# Side-chain swaps in a nanobody designed against a DUF2218 domain-containing protein

The starting design is a 117-residue nanobody (VHH) that rests all three of its CDR loops on a largely helical face of its target, a DUF2218 domain-containing protein from Actinomycetes. Every structure and binding outcome described here is computed, not measured.

Target sequence: MLRTQARVPTPSANRYAKQLCSHFSHRVKAEWSPPTGFIEFPRGGTCHLRADTDGLLLIAEATVPELLDRIRVTVGGHLERFARRDGLEVTWE

Starting design: QVQLVESGGGLVQAGDSLRLSCAASGRTFSVYEMGWFRQAPGKERERVASIYVLIDSTDYADSVKGRFTISRDNAKRTLYLQMNTLKPEDTAVYYCAARGLRGRWYWGQGTQVTVSS

A model of the two together, with the target as the first chain:
Amino acid sequence: MLRTQARVPTPSANRYAKQLCSHFSHRVKAEWSPPTGFIEFPRGGTCHLRADTDGLLLIAEATVPELLDRIRVTVGGHLERFARRDGLEVTWE
Amino acid sequence: QVQLVESGGGLVQAGDSLRLSCAASGRTFSVYEMGWFRQAPGKERERVASIYVLIDSTDYADSVKGRFTISRDNAKRTLYLQMNTLKPEDTAVYYCAARGLRGRWYWGQGTQVTVSS
């Protein structure tokens, strides 16, 4: 299982986490139960979310590098889109 | 870097169908959205159809719903736009597009679709 994470500083972590999970829940299993949540992607990939007062932690897991890359870009890209007014950028470790 | 090359445009009659193709190359796993945009002379470029790559969720402009279908062949790294029941108002240059992190867009050079009455 391959894994990577991103720490996204923001005072709005809970709001963005809820928005991410809600967006993906239209197509895949996703739940937000603050302060944590998850998104289950096709082919067994996942992203776990944790919100605290300082920011949002995203943890992506996948069985192959290609799927991990797609999860990182998908979750990060949507978060950046939702947070465009804040200029938020997602950088994965 | 993602490169996009469109094909399949042409001159057709109203009511006809046409299928556009977009060949994608490079770091195609670095994008989360692909789509088709169009620009008629004197107008702003407008979104026609989008697909979110990992979950295959699609979205369409109201003016094309029910007539156009976006699809992908992941094995061939190709995006398609099936355009049915074409109207003169569909005349435009059609662009394949893809979006990655940092709001970066990648664009093809465009393919002309002309629908005569």

Numbering is sequential along each chain and follows no antibody scheme. In CDR1, the binder's Y32 lies against target V73, T74, G77 and H78. In CDR2, L54 and I55 cover a patch formed by target F24, R27, F41, R70, I71 and T74. In CDR3, R99 sits near target R81 and R84, L101 touches target V73 and G76, and R102 forms salt bridges with target E80 and E89.

All swaps are in the binder, and each candidate is built on, and compared with, the best design so far.

## 1. F29L and Y52N

F29 in CDR1 rests against target D69, and Y52 in CDR2 against target H78. With both swapped, predicted binding is greatly weakened. The model cannot place this candidate reliably, so its contacts are unknown. Losing both aromatic rings may remove too much surface, but neither swap can be singled out. Both are dropped.

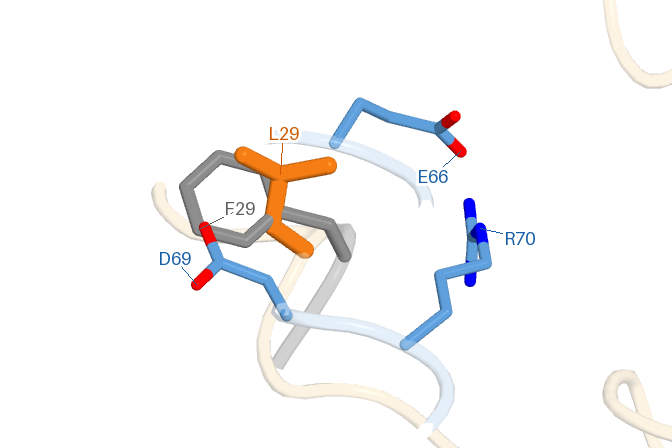
F29L, with the candidate laid onto the earlier design's pose, showing the old side chain in gray, the new one in orange and target E66, D69 and R70 in blue. These views use one predicted model apiece and draw its polar contacts as dashes; the text goes by what most predictions agree on, which may be fewer bonds.

## 2. I55V

I55 in CDR2 nestles against target F24, R27 and F41. Shortened to valine, it yields a severely compromised binder in the prediction. No dependable pose emerges. The starting interface may have little margin for a smaller side chain on this patch, and isoleucine stays.

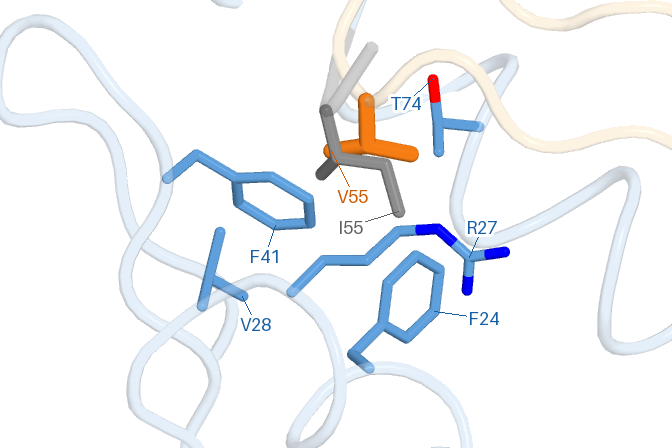
I55V beside target F24, R27, V28, F41 and T74.

## 3. V53K

V53 in CDR2 leans on target R70. Put simply, lysine here is predicted to make the binder stick far less tightly. Its position on the target becomes uncertain. Repulsion between the lysine and R70 is a plausible cause, and the swap is discarded.

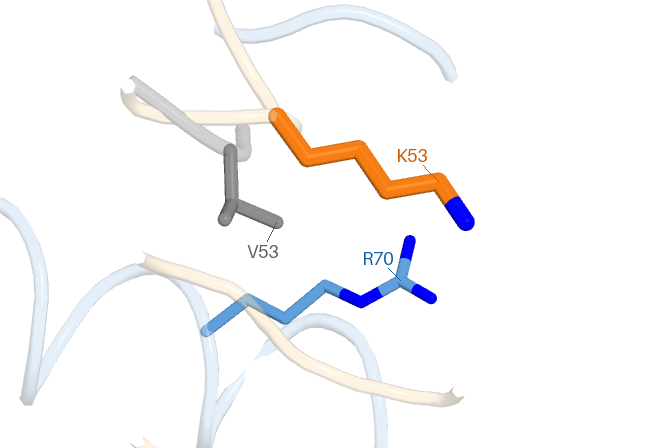
V53K next to target R70.

## 4. T28I

T28 in CDR1 only grazes target R70. Introducing isoleucine brings an improvement in predicted binding. I28 makes a backbone hydrogen bond to R70. Because that bond does not involve the side chain, the benefit is probably indirect, perhaps through the shape of the loop. T28I is carried forward.

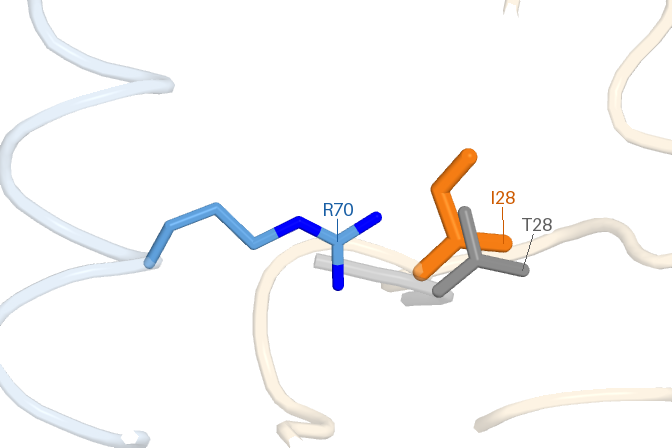
T28I next to target R70.

## 5. G103N

G103 in CDR3 makes marginal contact with target E80. Carrying asparagine, the binder is expected to attach much more firmly. N103 hydrogen-bonds to the backbone of E80 and lies against target R84. Elsewhere, binder I55 reaches target V28 and binder R99 meets target R81, while F29 and Y52 lose some contact. A small polar side chain likely engages surface that glycine left unused. The swap is kept.

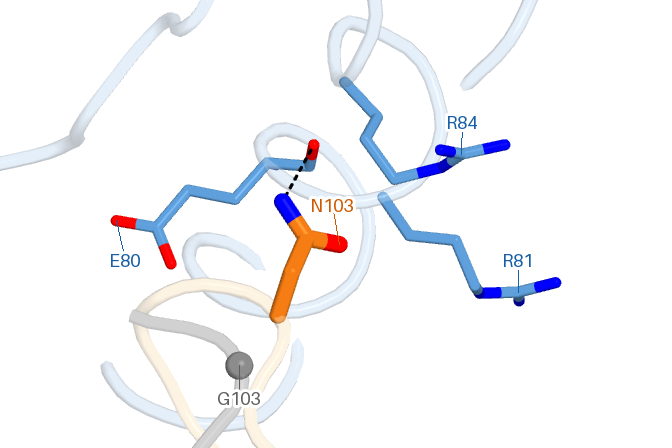
G103N with target E80, R81 and R84.

## 6. Y32R

Y32 in CDR1 spans target V73, T74, G77 and H78, hydrogen-bonding to the G77 backbone and to target R81. In the model, arginine appears to impair binding severely. The candidate has no trustworthy pose. A positive charge so near R81 may be responsible, and tyrosine is retained.

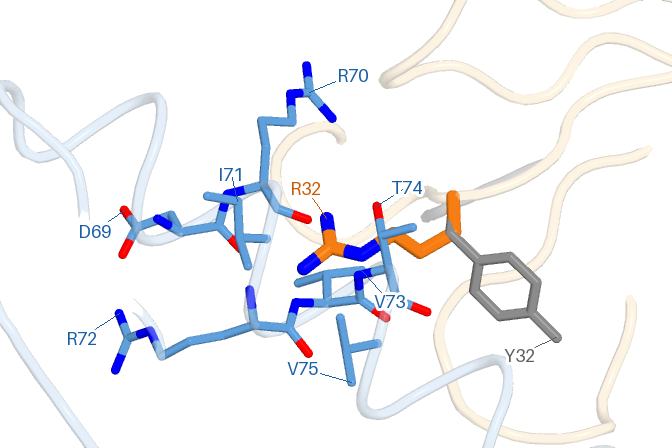
Y32R, with the candidate laid onto the earlier design's pose, beside target D69 through V75.

## 7. N103H

N103 in CDR3 bonds to the backbone of target E80 and touches target R84. With histidine, the computed call is weakened binding. H103 contacts both residues and hydrogen-bonds to R84, but the backbone bond is gone. The ring may fit less neatly than the compact amide, although contacts regained by F29 and Y52 leave the explanation uncertain. Asparagine stays.

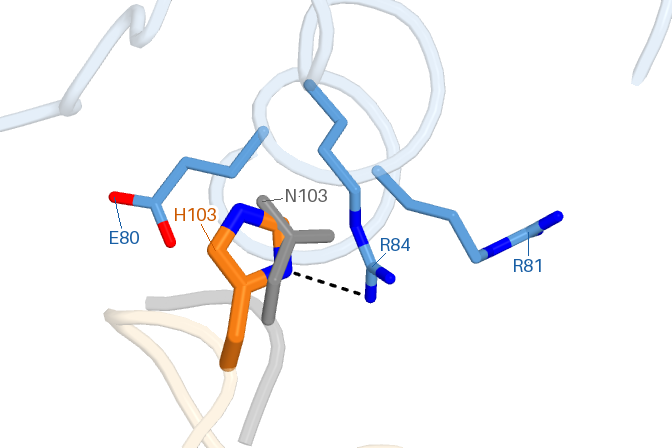
N103H with target E80, R81 and R84.

## 8. L101V

L101 in CDR3 sits against target V73. In the prediction, the valine candidate behaves much like the best design so far. V101 keeps the same contact, suggesting that either aliphatic side chain can serve at this spot. The swap is not adopted.

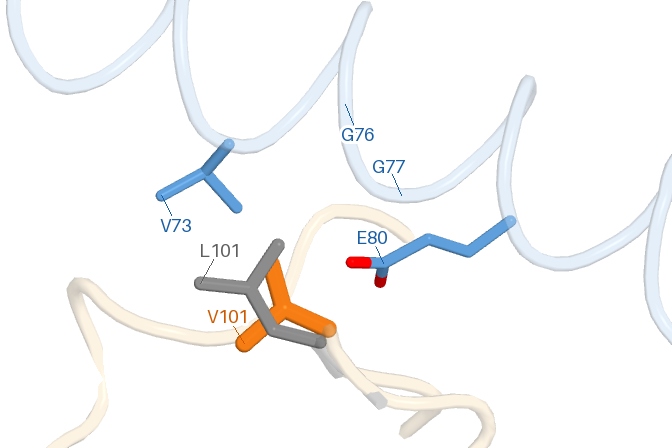
L101V near target V73, G76, G77 and E80.

## 9. F29M

F29 in CDR1 now only skims target R70 and V73. With methionine, the binder is predicted to stick about as before. M29 settles against R70, and binder Y52 regains target H78. The ring at position 29 seems to contribute little in this design, but with no gain from replacing it, F29 remains.

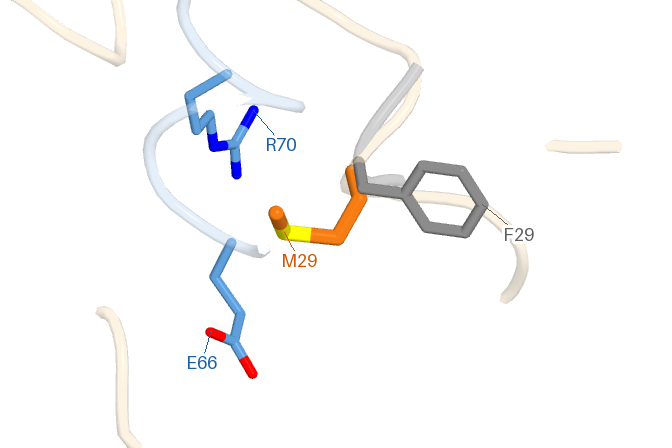
F29M near target E66 and R70.

## 10. Y32Q

Y32 covers the target helix from V73 to H78 and bonds to target G77 and R81. Introducing glutamine produces no clear shift in predicted binding. Q32 keeps V73, T74 and the hydrogen bond to R81, while binder Y52 picks up target H78 and R81. Binder R102 and N103 each lose a hydrogen bond to target E80. A neutral polar residue can apparently stand in for tyrosine, perhaps with help from Y52. The swap is not kept.

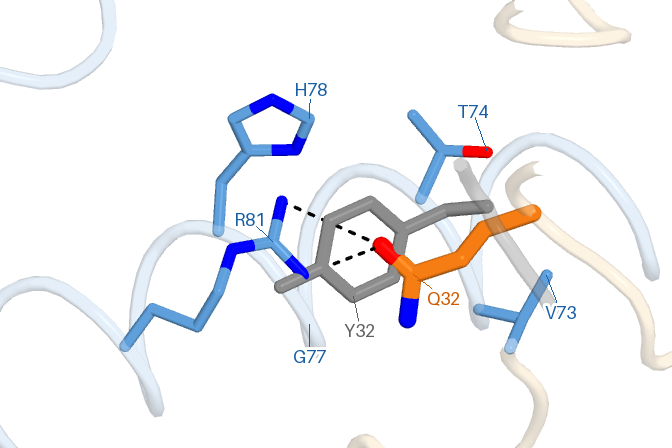
Y32Q with target V73, T74, G77, H78 and R81.

## 11. F29L

F29 is again the starting point, in slight contact with target R70 and V73. Carrying leucine, the binder is expected to attach with about equal firmness. L29 lies against target E66 and R70, and binder L101 gains target G76. The loss in candidate 1 therefore probably reflects Y52N, the pairing or the earlier background. F29 stays.

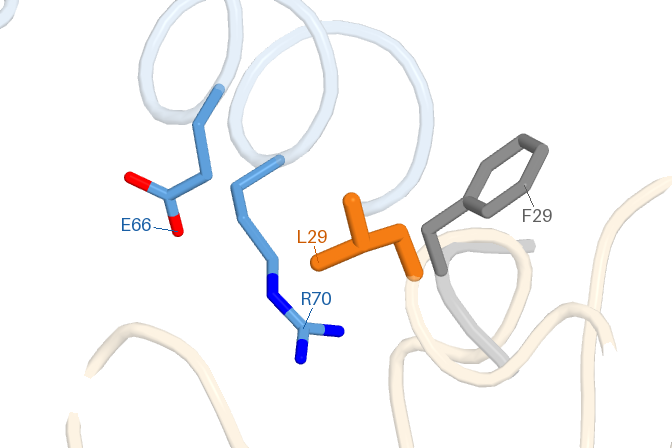
F29L near target E66 and R70.

## 12. R99E

R99 in CDR3 touches target R81 and holds its positive charge close to both R81 and R84. Glutamate appears to improve binding in the model. E99 forms a salt bridge with R81, and so does binder E33. Binder Y52 gains target H23 and R27, while L54 and I55 give up some contact. Turning repulsion into attraction is the likely benefit, and R99E is carried forward.

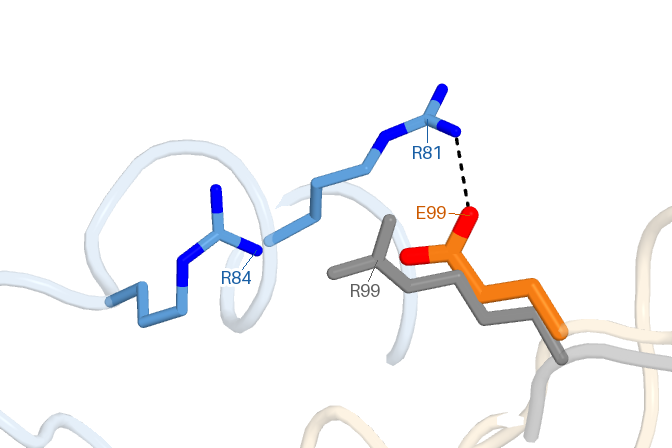
R99E facing target R81 and R84.

## 13. E99D

E99 is paired with target R81. With the shorter aspartate, predicted binding is greatly weakened. D99 still makes the salt bridge, but binder Y32 loses target V73 and G77, including its backbone hydrogen bond. New contacts from V31 and L54 evidently do not compensate. The shorter reach may force the binder to shift, so length seems to matter along with charge. Glutamate stays.

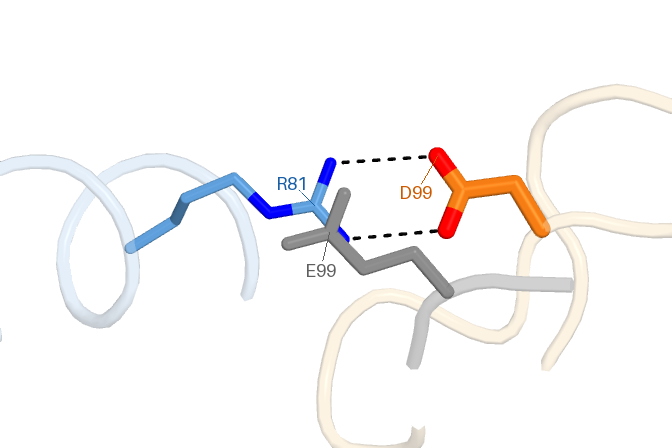
E99D facing target R81.

## 14. S30L

S30 in CDR1 just brushes target V73. The leucine candidate is modelled as roughly equivalent to the best design so far. L30 is equally peripheral, although binder S57 gains a hydrogen bond to target R27. The added bulk seems to find little to rest on, and the swap is set aside.

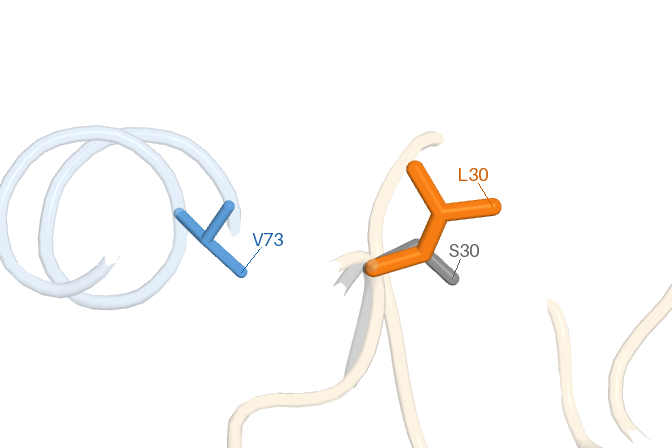
S30L near target V73.

## 15. Y52N and I55Y

In CDR2, Y52 hydrogen-bonds to target H23, R27 and H78, and I55 contacts target F24, V28 and F41. Together, the swaps leave the binder predicted to stick about as tightly as before. N52 hardly reaches the target, whereas Y55 extends its coverage to R27 and P42. Binder S57 and T58 also bond to target R27. Gains around position 55 may offset losses at 52, but the effects cannot be separated. Neither swap is kept.

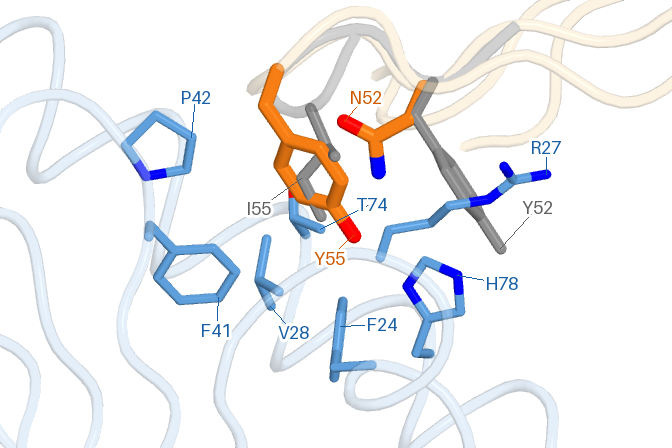
I55Y and Y52N with target F24, R27, V28, F41, P42, T74 and H78.

## 16. Y32D and N103D

Y32 lies along target V73, T74, G77 and H78, and N103 bonds to target E80 and R84. Introducing aspartate at both brings a steep decline in predicted binding. D32 forms a salt bridge with target R27 and touches H78, while D103 pairs with target R81 and R84. However, Y32's other helix contacts vanish, as does the bridge from binder E33 to R81. The new charge pairs may come at the cost of the original fit, though neither swap can be blamed alone. Both are dropped.

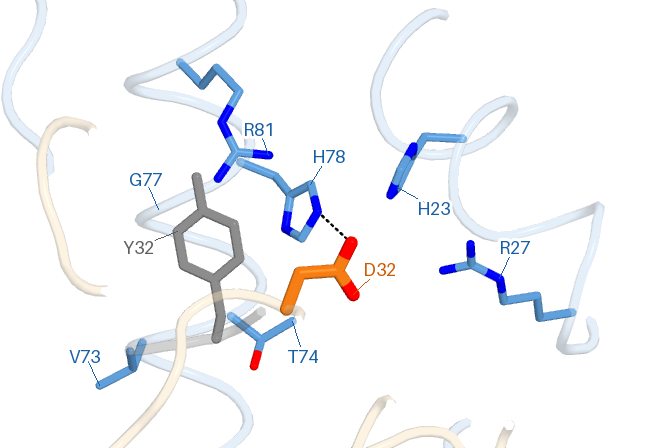
Y32D with target H23, R27, V73, T74, G77, H78 and R81.

## 17. S30I and Y52E

S30 sits at the fringe of target V73, and Y52 engages target H23, R27 and H78. Carrying both swaps, the binder is expected to attach more firmly. I30 remains peripheral, while E52 keeps the hydrogen bonds to H23 and H78. The backbones of binder F29 and V31 now bond to target R70, and the binder's R72 no longer sits near that like charge. Glutamate may suit the basic surroundings and isoleucine may reshape CDR1, but credit belongs to the pair. Both are carried forward.

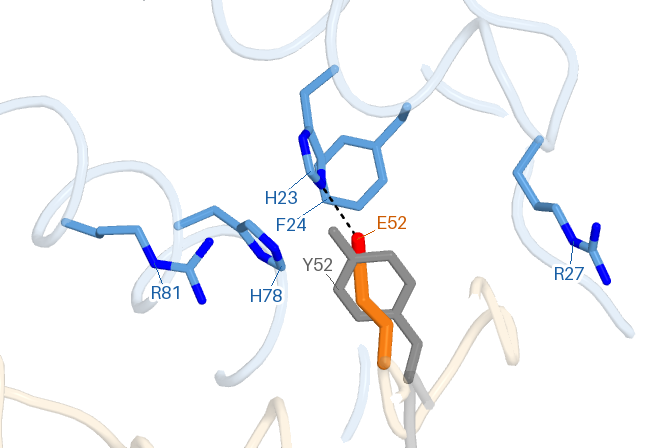
Y52E with target H23, F24, R27, H78 and R81.

## 18. I55V

I55 now contacts target F24, R27, V28 and F41. In the model, valine appears to have little effect on binding. V55 loses F24, keeps the rest and adds a backbone hydrogen bond to R27. The same swap was very costly in candidate 2, so the changes adopted since may have made the interface more forgiving. Isoleucine is retained.

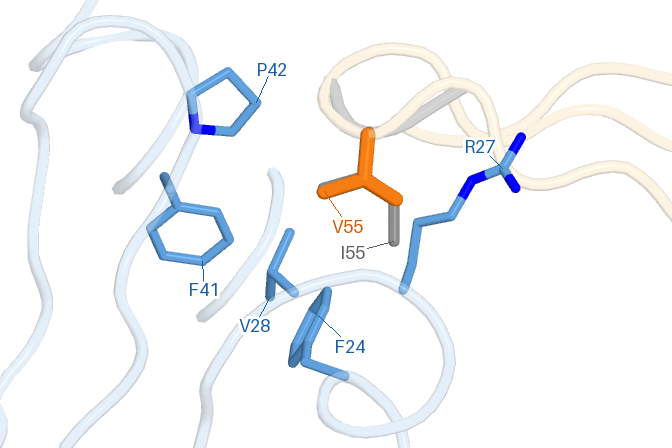
I55V with target F24, R27, V28, F41 and P42.

## 19. Y32K

Y32 rests on target V73, G77, H78 and R81, with hydrogen bonds to R81 and the G77 backbone. With lysine, the computed call is weakened binding. K32 touches T74, G77 and H78 but loses those bonds and puts a positive charge beside R81. Binder E33 also loses its salt bridge to R81. As with arginine, repulsion is a likely cause, and the swap is discarded.

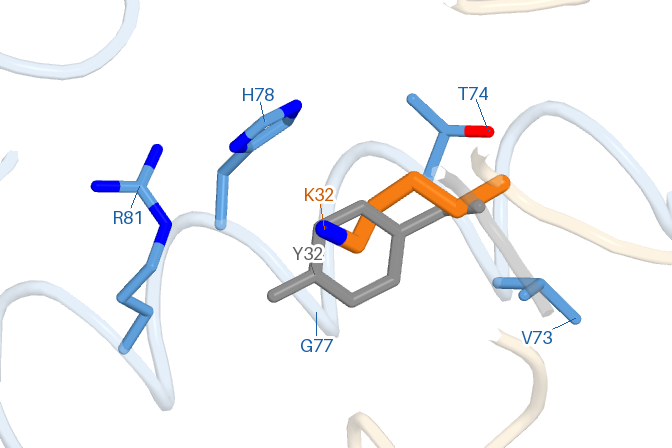
Y32K with target V73, T74, G77, H78 and R81.

## The best design overall

Candidate 17 is the best design, carrying T28I, S30I, Y52E, R99E and G103N. It is predicted to bind far better than the starting design, and its interface is modelled with confidence.

Final design: QVQLVESGGGLVQAGDSLRLSCAASGRIFIVYEMGWFRQAPGKERERVASIEVLIDSTDYADSVKGRFTISRDNAKRTLYLQMNTLKPEDTAVYYCAAEGLRNRWYWGQGTQVTVSS

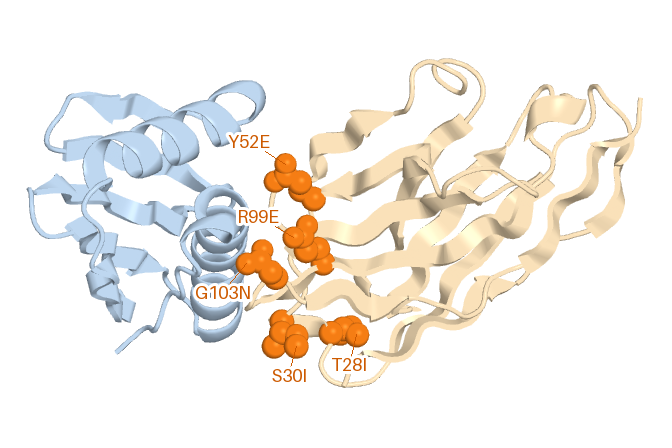
The whole final complex, with the target in pale blue, the binder in pale orange and the side chains that differ from the start as orange spheres.

## What this target wants from a binder

The predictions favor well-placed acidic and neutral polar groups against this arginine-rich face. Glutamate at binder position 99 pairs with target R81, as does binder E33. Asparagine at 103 suits target E80 and R84 better than glycine or histidine. Glutamate at 52 bonds to target H23 and H78, although it is tested only alongside S30I. Position 32 favors a neutral hydrogen-bonding residue, tyrosine or glutamine.

The models place hydrophobic side chains at binder positions 53 to 55, over target R70 and the patch around F24, V28, F41 and I71, with tolerance at 55 depending on the rest of the design. Binder R102, never varied, supplies a positive charge where the target is acidic, at E80 and E89. CDR1 holds target R70 through its backbone, and isoleucine is favored over threonine at 28. Positions 29, 30 and 101 tolerate the hydrophobic alternatives tried singly.

The predictions argue against positive charge at binder positions 32, 53 and 99, all near target arginines. They also disfavor aspartate at 99, or at 32 and 103 together, where salt bridges form but contact with the target's V73–G77 stretch is disturbed.